Q: The target is an acylphosphatase from Lactobacillales, with this sequence: MRKKLVFHGKLSEGGVKYVAQRYAMQFHLTGVSSRGPEGTVVAEVQGNEDAIDQFKKKMAAGNQFFSVDKIDEETIPEIDEKMFRIG

The starting design is a 91-residue minibinder: GEPPTPADRLMIALLVQLIRNGQLTDEFASFVVSNLKTPRKLARFMRNAARRLRRLGYAREFRRAARLIVRAARRKGKSPEVIRVAERYAQ

The predicted pose of the binder on its target:
Amino acid sequence: MRKKLVFHGKLSEGGVKYVAQRYAMQFHLTGVSSRGPEGTVVAEVQGNEDAIDQFKKKMAAGNQFFSVDKIDEETIPEIDEKMFRIG
Amino acid sequence: GEPPTPADRLMIALLVQLIRNGQLTDEFASFVVSNLKTPRKLARFMRNAARRLRRLGYAREFRRAARLIVRAARRKGKSPEVIRVAERYAQ
């Protein structure tokens, strides 16, 4: 399954994208993270639904660089890809 | 010297990740400079990062990262003292 996630919150420039890649690699997800509009970060994540849920929980927890207030999500079509990249 | 803070440790882990994936860019360097605003904080990070990356066999890659950090610090108008900290590792 593939989901588009839009992260809202107090997001530092660049930090959320890199942490997203770290967690995606940990949970064996492919996809991409990039800057979104109006201070958001957008991630497309693809893989096992339980792994996507774990990824969402880890991102929602935040860390010393950012806090996440809200995650919008939408199921989108899968694509053929091999890694999680920084957009 | 001073041990790394939790923030330093996370930034170092992200640096290693980006080096391994071939995705280290100016944007990450800008993130580092934005979070390490004083000469002392940057020196602590650079020293601990250099030691970790040397141990992992990434000494050359760390020199390149340092050059990106110098560029980011200059672009952001950081003091000469901050810039010199990063320059020591860019050789």
């Amino acid at each position: 399954m593939r989901k588009k996630l839009v992260f809202h919150g107090k997001l530092s420039e660049g930090g959320v994208k890199y942490v997203a890649q770290r967690y995606a690699m940990q949970f064996h997800l492919t996809g991409v993270s990039s800057r979104g509009p109006e201070g958001t970060v957008v991630a497309e994540v693809q893989g096992n639904e339980d792994a996507i849920d774990q990824f969402k929980k880890k991102m929602a927890a935040g860390n010393q660089f950012f806090s996440v207030d809200k995650i919008d999500e939408e199921t989108i079509p899968e694509i053929d890809e091999k890694m999680f990249r920084i957009g | 010297g001073e041990p790394p803070t939790p923030a330093d440790r996370l930034m170092i882990a992200l640096l290693v990740q980006l080096i391994r994936n071939g995705q280290l860019t100016d944007e990450f360097a800008s993130f580092v400079v934005s979070n390490l605003k004083t000469p002392r904080k940057l020196a602590r990070f650079m020293r601990n990062a250099a030691r970790r990356l040397r141990r992992l066999g990434y000494a050359r890659e760390f020199r390149r990262a340092a050059r990106l950090i110098v560029r980011a610090a200059r672009r952001k108008g950081k003091s000469p003292e901050v810039i010199r900290v990063a320059e020591r590792y860019a050789q």

How does it sit on the target?

A: All structures and outcomes here are predicted from modelled complexes, not measured. The binder mainly uses its first two helices. Its Ala7, Leu10, Met11, Phe31 and Asn35 gather around target Phe65, in a loop, while its Leu14, Leu18 and Phe28 meet target Tyr18, in a helix. Binder Glu27 forms salt bridges with target Lys17 and Arg35, and binder Gln23 reaches target Gln21 and Ile86.

Q: Each trial modifies the best binder so far, the template. The first combines Gln17Asp and Thr38Ser. In helix 1, Gln17 hydrogen-bonds to target Gln21 and the Tyr18 backbone, and touches target Arg22 and Met25. Thr38, in a loop, has no lasting contact. Does the pair compromise recognition?

A: No, predicted recognition improves, and both replacements enter the template. Asp17 trades the old contacts for a salt bridge with target Arg22, while Ser38 stays uninvolved. Charge pairing is the likely benefit, though this trial cannot separate the replacements.

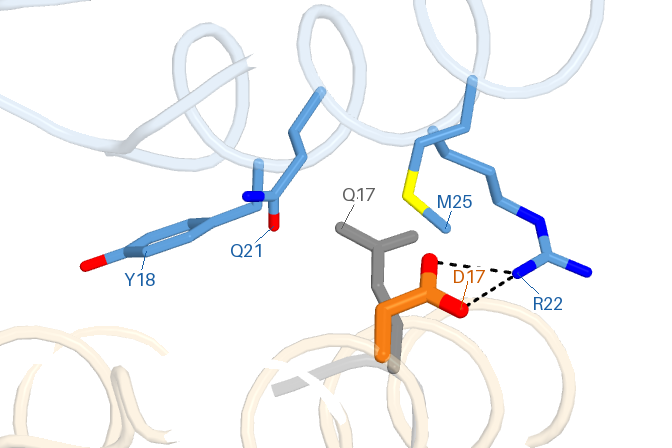
Gln17Asp, with the old side chain gray, the new one orange, and target Tyr18, Gln21, Arg22 and Met25 blue. These views use one predicted model apiece and draw its polar contacts as dashes; the text counts only contacts that most of the models share.

Q: Ala7, in helix 1, rests against target Gln64 and Phe65. Phe28, in helix 2, lies against target Tyr18 and hydrogen-bonds to it through its own backbone. Is Ala7Leu with Phe28Leu a tighter or a looser binder than the template?

A: Far looser, by prediction. No reliable bound arrangement emerges, so there are no new contacts to interpret, and either replacement could be responsible.

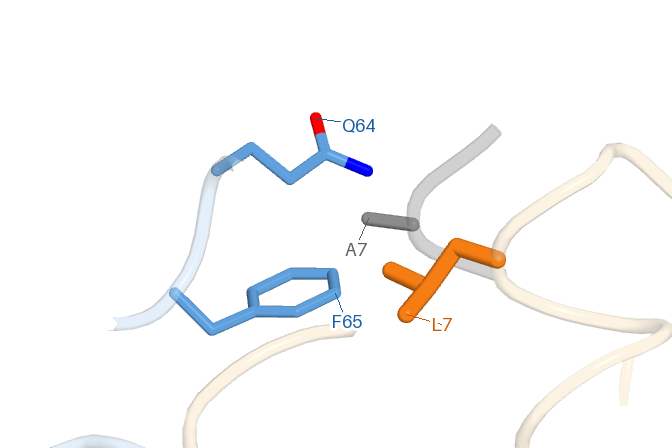
Ala7Leu beside target Gln64 and Phe65.

Q: Asn35, in helix 2, touches target Phe65, as binder Ala7 does. Would Ala7Tyr with Asn35Val bind less well?

A: Yes, it is expected to. Tyr7 retains alanine's partners, Val35 touches target Glu13 instead of Phe65, and binder Leu14 now reaches that ring. The packing around it may be less comfortable, but neither replacement can be singled out.

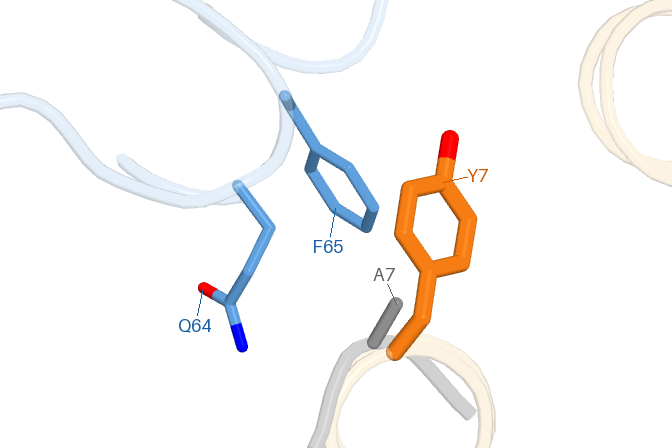
Ala7Tyr beside target Gln64 and Phe65.

Q: In this template, Glu27 in helix 2 pairs with target Lys17. Does Glu27Asp compromise recognition?

A: Yes, predicted recognition suffers. Asp27 keeps the salt bridge and adds a hydrogen bond to target Tyr18, but binder Gln23 loses a contact with target Arg85. Aspartate is one carbon shorter, so it may hold the same charge in a less favorable place.

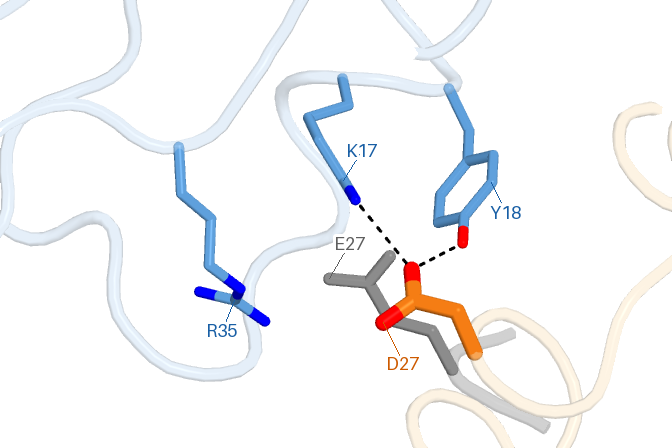
Glu27Asp with target Lys17, Tyr18 and Arg35.

Q: In helix 1, Leu10 leans on target Phe65, and Ala13 only grazes target Arg22. Does Leu10Arg with Ala13Leu bind more tightly or more loosely?

A: More loosely, in the model. Arg10 touches target Asn63 and Phe65 and hydrogen-bonds to Gln64, Leu13 meets target Arg22, and binder Ser34 engages target Glu13. These additions do not explain the decline. Placing a charge in a nonpolar cluster may be costly, though Ala13Leu could also contribute.

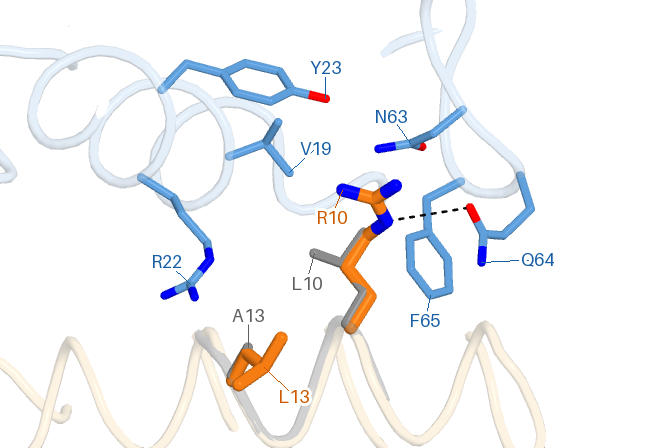
Leu10Arg and Ala13Leu among target Val19, Arg22, Tyr23, Asn63, Gln64 and Phe65.

Q: Arg55, in helix 3, has no persistent partner on the target. Would Arg55Glu bind less well?

A: No, it is predicted to bind about as well, and the template keeps Arg55. Glu55 finds no partner either, so the charge reversal is probably too remote to matter.

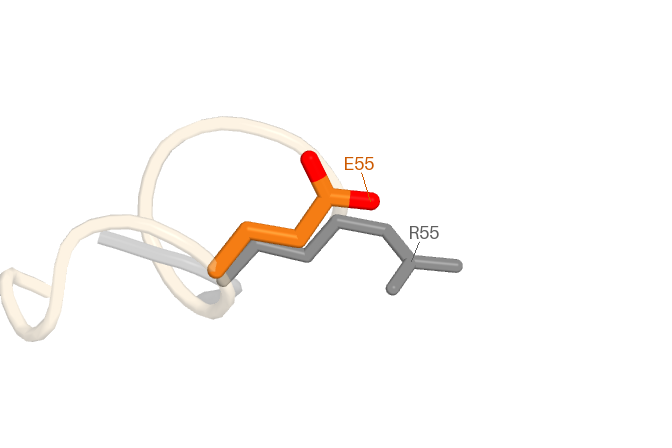
Arg55Glu, with no target residue close enough to show.

Q: Lys41, also in helix 3, likewise lies off the interface. Does Lys41Gln compromise recognition?

A: No, computed recognition improves, and Gln41 joins the template. It makes no steady contact itself. Elsewhere, binder Ser34 now touches and hydrogen-bonds to target Glu13, while binder Gln23 leaves target Arg85. Removing a positive charge might suit a target face rich in lysine and arginine, but the contacts offer no direct explanation.

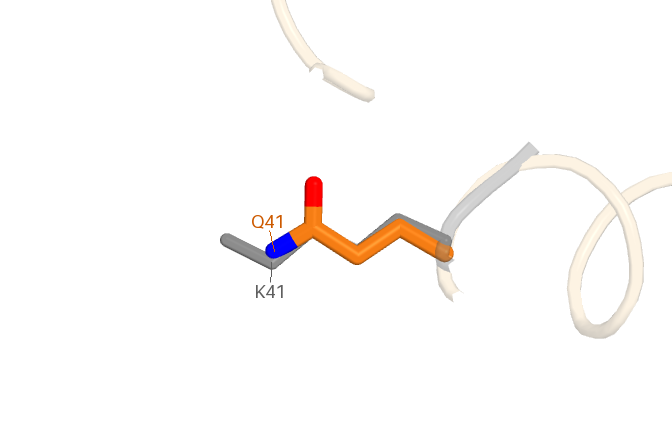
Lys41Gln, with no target residue near enough to draw.

Q: Binder Ala7 still meets target Gln64 and Phe65, and Lys76, in helix 4, just brushes target Glu13. Is Ala7Lys with Lys76Asn tighter or looser?

A: Neither; predicted affinity roughly matches the template, which stays unchanged. Lys7 keeps alanine's contacts and forms a salt bridge with target Glu13, while Asn76 has no partner. Binder Phe31 gains target Tyr18, but binder Ser34 lets go of Glu13. The gains and losses may cancel.

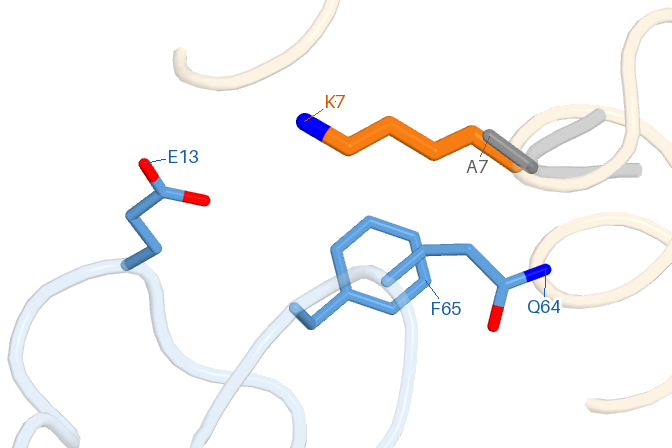
Ala7Lys with target Glu13, Gln64 and Phe65.

Q: Binder Asn35 now hydrogen-bonds to the backbone of target Glu13, besides touching Phe65. Would Asn35Ala bind less well?

A: Yes, less well, by prediction. Ala35 still touches target Phe65, but a methyl group cannot make the hydrogen bond, and binder Ser34 also loses target Glu13. The amide probably helps secure this end of helix 2 against the target loop.

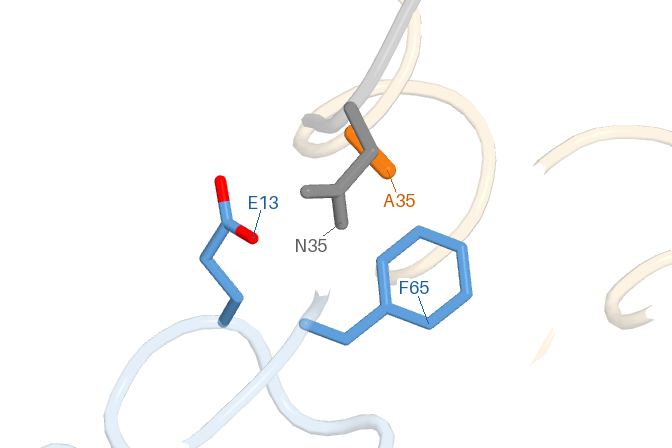
Asn35Ala with target Glu13 and Phe65.

Q: Phe31, in helix 2, lies across target Glu13, Gly14, Gly15 and Phe65. Does Phe31Asn compromise recognition?

A: Yes, severely in the prediction, which yields no dependable placement of the binder. Glycines leave backbone exposed for a broad ring to cover, and a small polar asparagine probably cannot do that while also reaching target Phe65.

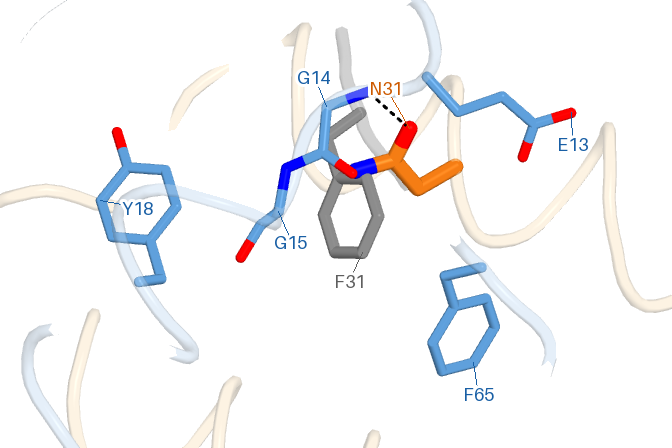
Phe31Asn among target Glu13, Gly14, Gly15, Tyr18 and Phe65.

Q: Binder Glu27 now pairs with both target Lys17 and Arg35, and binder Phe28 rests on target Tyr18. Is Glu27Asp with Phe28Tyr tighter or looser?

A: It is modelled as much looser. Asp27 keeps both salt bridges and hydrogen-bonds to target Tyr18. Tyr28 retains the backbone hydrogen bond but loses the packing. Binder Ser34 also releases target Glu13, while binder Gln23 regains target Arg85. Glu27Asp alone costs less on the earlier template, which suggests that the new hydroxyl adds to the harm.

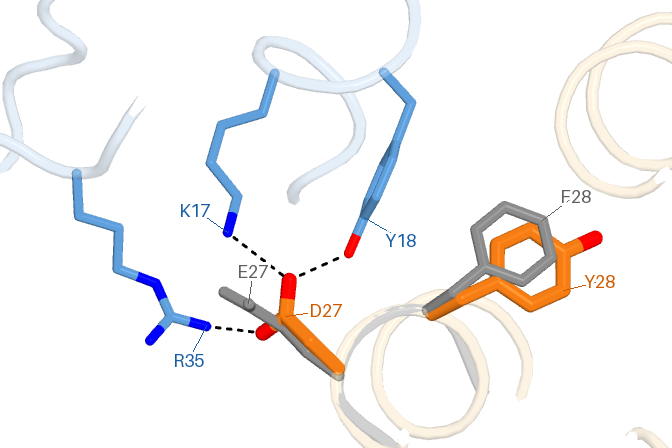
Glu27Asp and Phe28Tyr with target Lys17, Tyr18 and Arg35.

Q: Binder Leu10 sits against target Phe65. Would Leu10Ala bind less well?

A: Yes, weaker binding is predicted. Ala10 still reaches that ring, but binder Ala7 loses target Gln64. The smaller side chain probably leaves the nonpolar cluster underfilled.

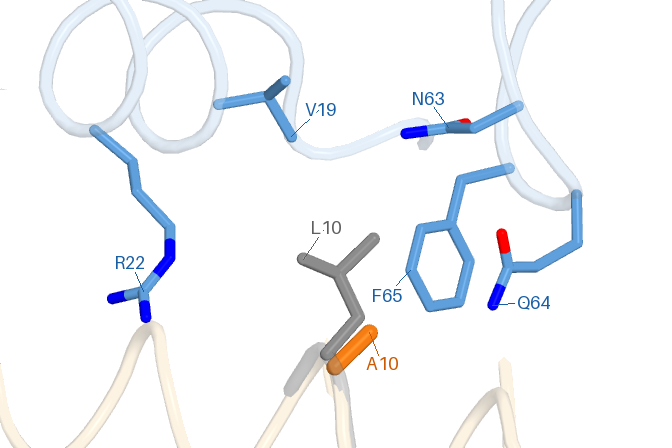
Leu10Ala among target Val19, Arg22, Asn63, Gln64 and Phe65.

Q: Phe28Leu alone removes the binder ring that lies against target Tyr18. Does it compromise recognition?

A: Yes, predicted recognition falls sharply. Leu28 keeps both the backbone hydrogen bond and contact with target Tyr18, which binder Glu27 now touches too, so the contacts do not explain it. A flat aromatic ring may fit there in a way that a branched chain cannot. This replacement could also account for the earlier loss alongside Ala7Leu.

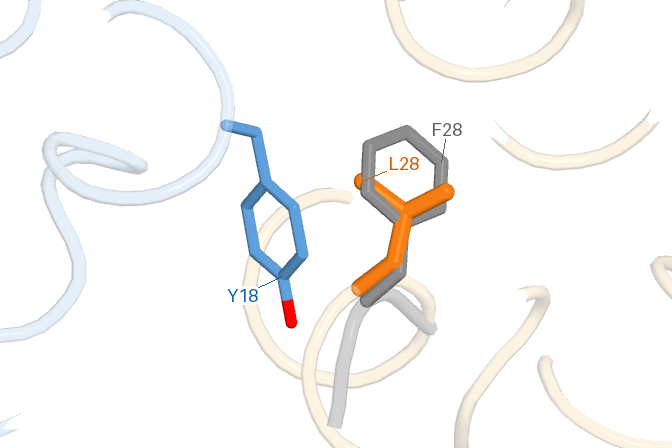
Phe28Leu beside target Tyr18.

Q: At that same contact with target Tyr18, does Phe28Asp make a tighter or a looser binder?

A: A far looser one is predicted, with no trustworthy bound structure. Aspartate removes the ring and introduces a charge that is probably costly to shield from water.

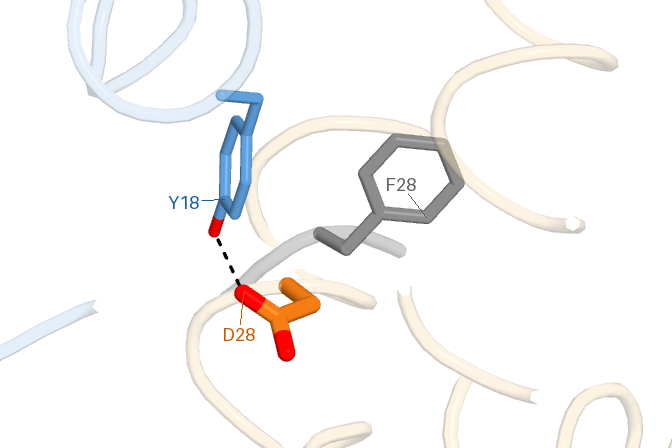
Phe28Asp beside target Tyr18.

Q: Ser38Thr restores the starting residue at a binder loop position with no regular target contact. Would it bind less well?

A: No, about as well in the model, and Ser38 stays. Thr38 makes no lasting contact either. This suggests that Gln17Asp supplies the gain in the first trial.

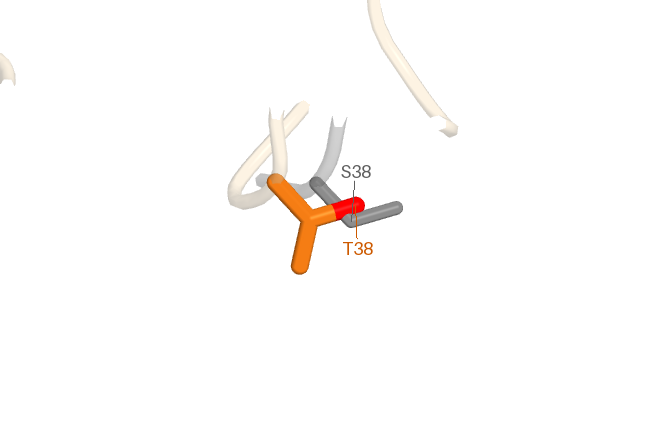
Ser38Thr, with no target residue close enough to show.

Q: Leu10His changes the binder leucine that touches target Phe65. Does it compromise recognition?

A: Yes, the computed loss is large. His10 keeps that contact and hydrogen-bonds to the backbone of target Gly14, and binder Asn21 and Gln23 gain target Met25 and Arg85, respectively. However, binder Met11 and Phe31 lose target Phe65, and binder Ala7 loses target Gln64. The polar ring seems to disrupt the surrounding cluster.

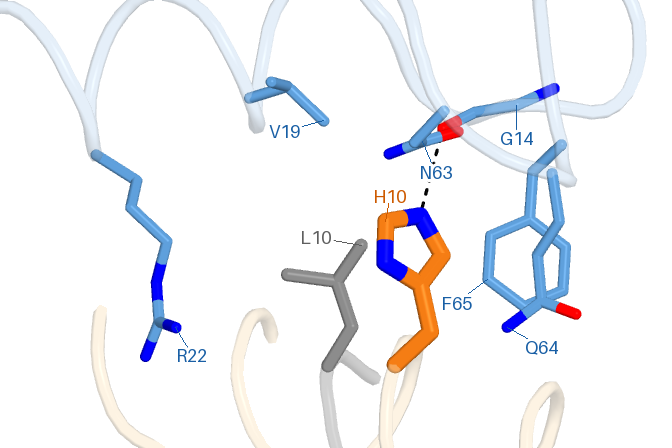
Leu10His among target Gly14, Val19, Arg22, Asn63, Gln64 and Phe65.

Q: With Leu10Phe at the same contact with target Phe65, is binding tighter or looser?

A: Much looser, as modelled. Phe10 touches target Val19 as well as Phe65, while binder Ala7 again loses target Gln64. Being nonpolar appears insufficient, and the ring may be too bulky for the space.

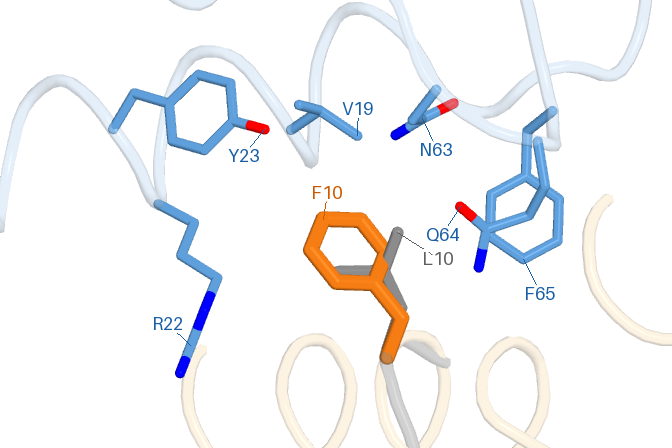
Leu10Phe among target Val19, Arg22, Tyr23, Asn63, Gln64 and Phe65.

Q: Leu10Ile swaps that leucine beside target Phe65 for its isomer. Would it bind less well?

A: Yes, far less well, by prediction. Ile10 still touches target Phe65, and no contact change explains the drop. Isoleucine branches closer to the backbone, which may hinder its fit within the helix. Together, the replacements here suggest that leucine's particular shape matters.

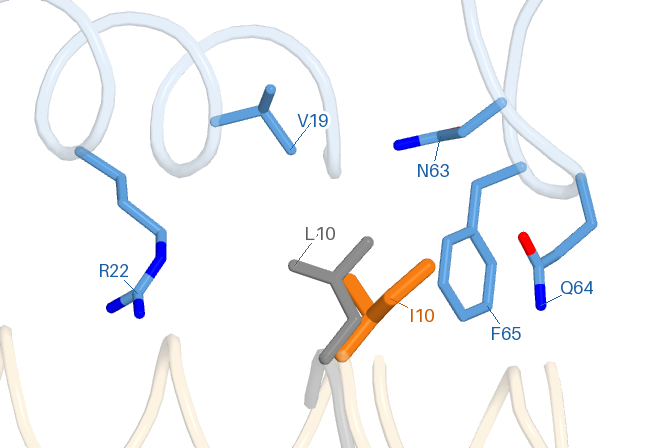
Leu10Ile among target Val19, Arg22, Asn63, Gln64 and Phe65.

Q: Thr25, in the loop between the binder's first two helices, has no stable contact with the target. Does Thr25Glu compromise recognition?

A: No, predicted recognition improves, and Glu25 enters the template. It forms a salt bridge with target Lys17, and both touches and hydrogen-bonds to target Tyr18. Binder Leu18, Gln23 and Glu27 gain packing with target Ile86, Arg85 and Arg35, respectively, although binder Ser34 loses its hydrogen bond to target Glu13. The longer, acidic side chain probably reaches partners that threonine cannot.

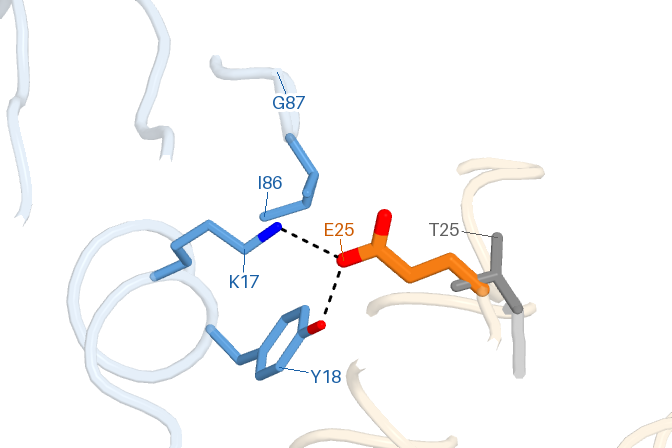
Thr25Glu with target Lys17, Tyr18, Ile86 and Gly87.

Q: Which design is best overall?

A: The one carrying Gln17Asp, Thr25Glu, Thr38Ser and Lys41Gln, which is predicted to bind far better than the start. Its sequence is: GEPPTPADRLMIALLVDLIRNGQLEDEFASFVVSNLKSPRQLARFMRNAARRLRRLGYAREFRRAARLIVRAARRKGKSPEVIRVAERYAQ

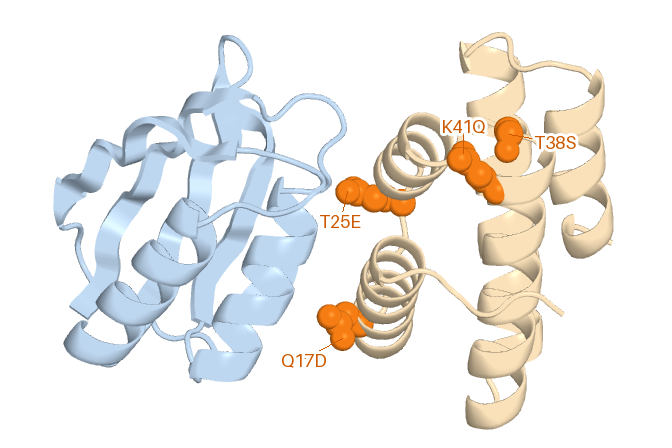
The final complex, with the target pale blue, the binder pale orange, and side chains that differ from the start as orange spheres.

Q: What does this target want from a binder?

A: The predictions favor closely fitted nonpolar side chains around target Phe65 and Tyr18. On the binder, that means leucine at 10, phenylalanine at 28 against the tyrosine, and phenylalanine at 31 over the target's glycine loop. Binder Met11, Leu14 and Leu18 complete this surface, though no trial tests them.

Around that core, they favor acidic binder residues facing the target's positive charges: Asp17 for Arg22, Glu25 for Lys17, and Glu27 for Lys17 and Arg35. They also favor asparagine at binder position 35, bonded to the backbone of target Glu13, and glutamine at 41 for less clear reasons. The replacements tried at 38 and 55 matter little.

They disfavor changing the size, branching or polarity of binder Leu10, replacing Phe28 or Phe31, shortening Glu27, or removing the amide of Asn35. In these models, an extra hydrogen bond or contact does not make up for a disturbed fit around the two target rings.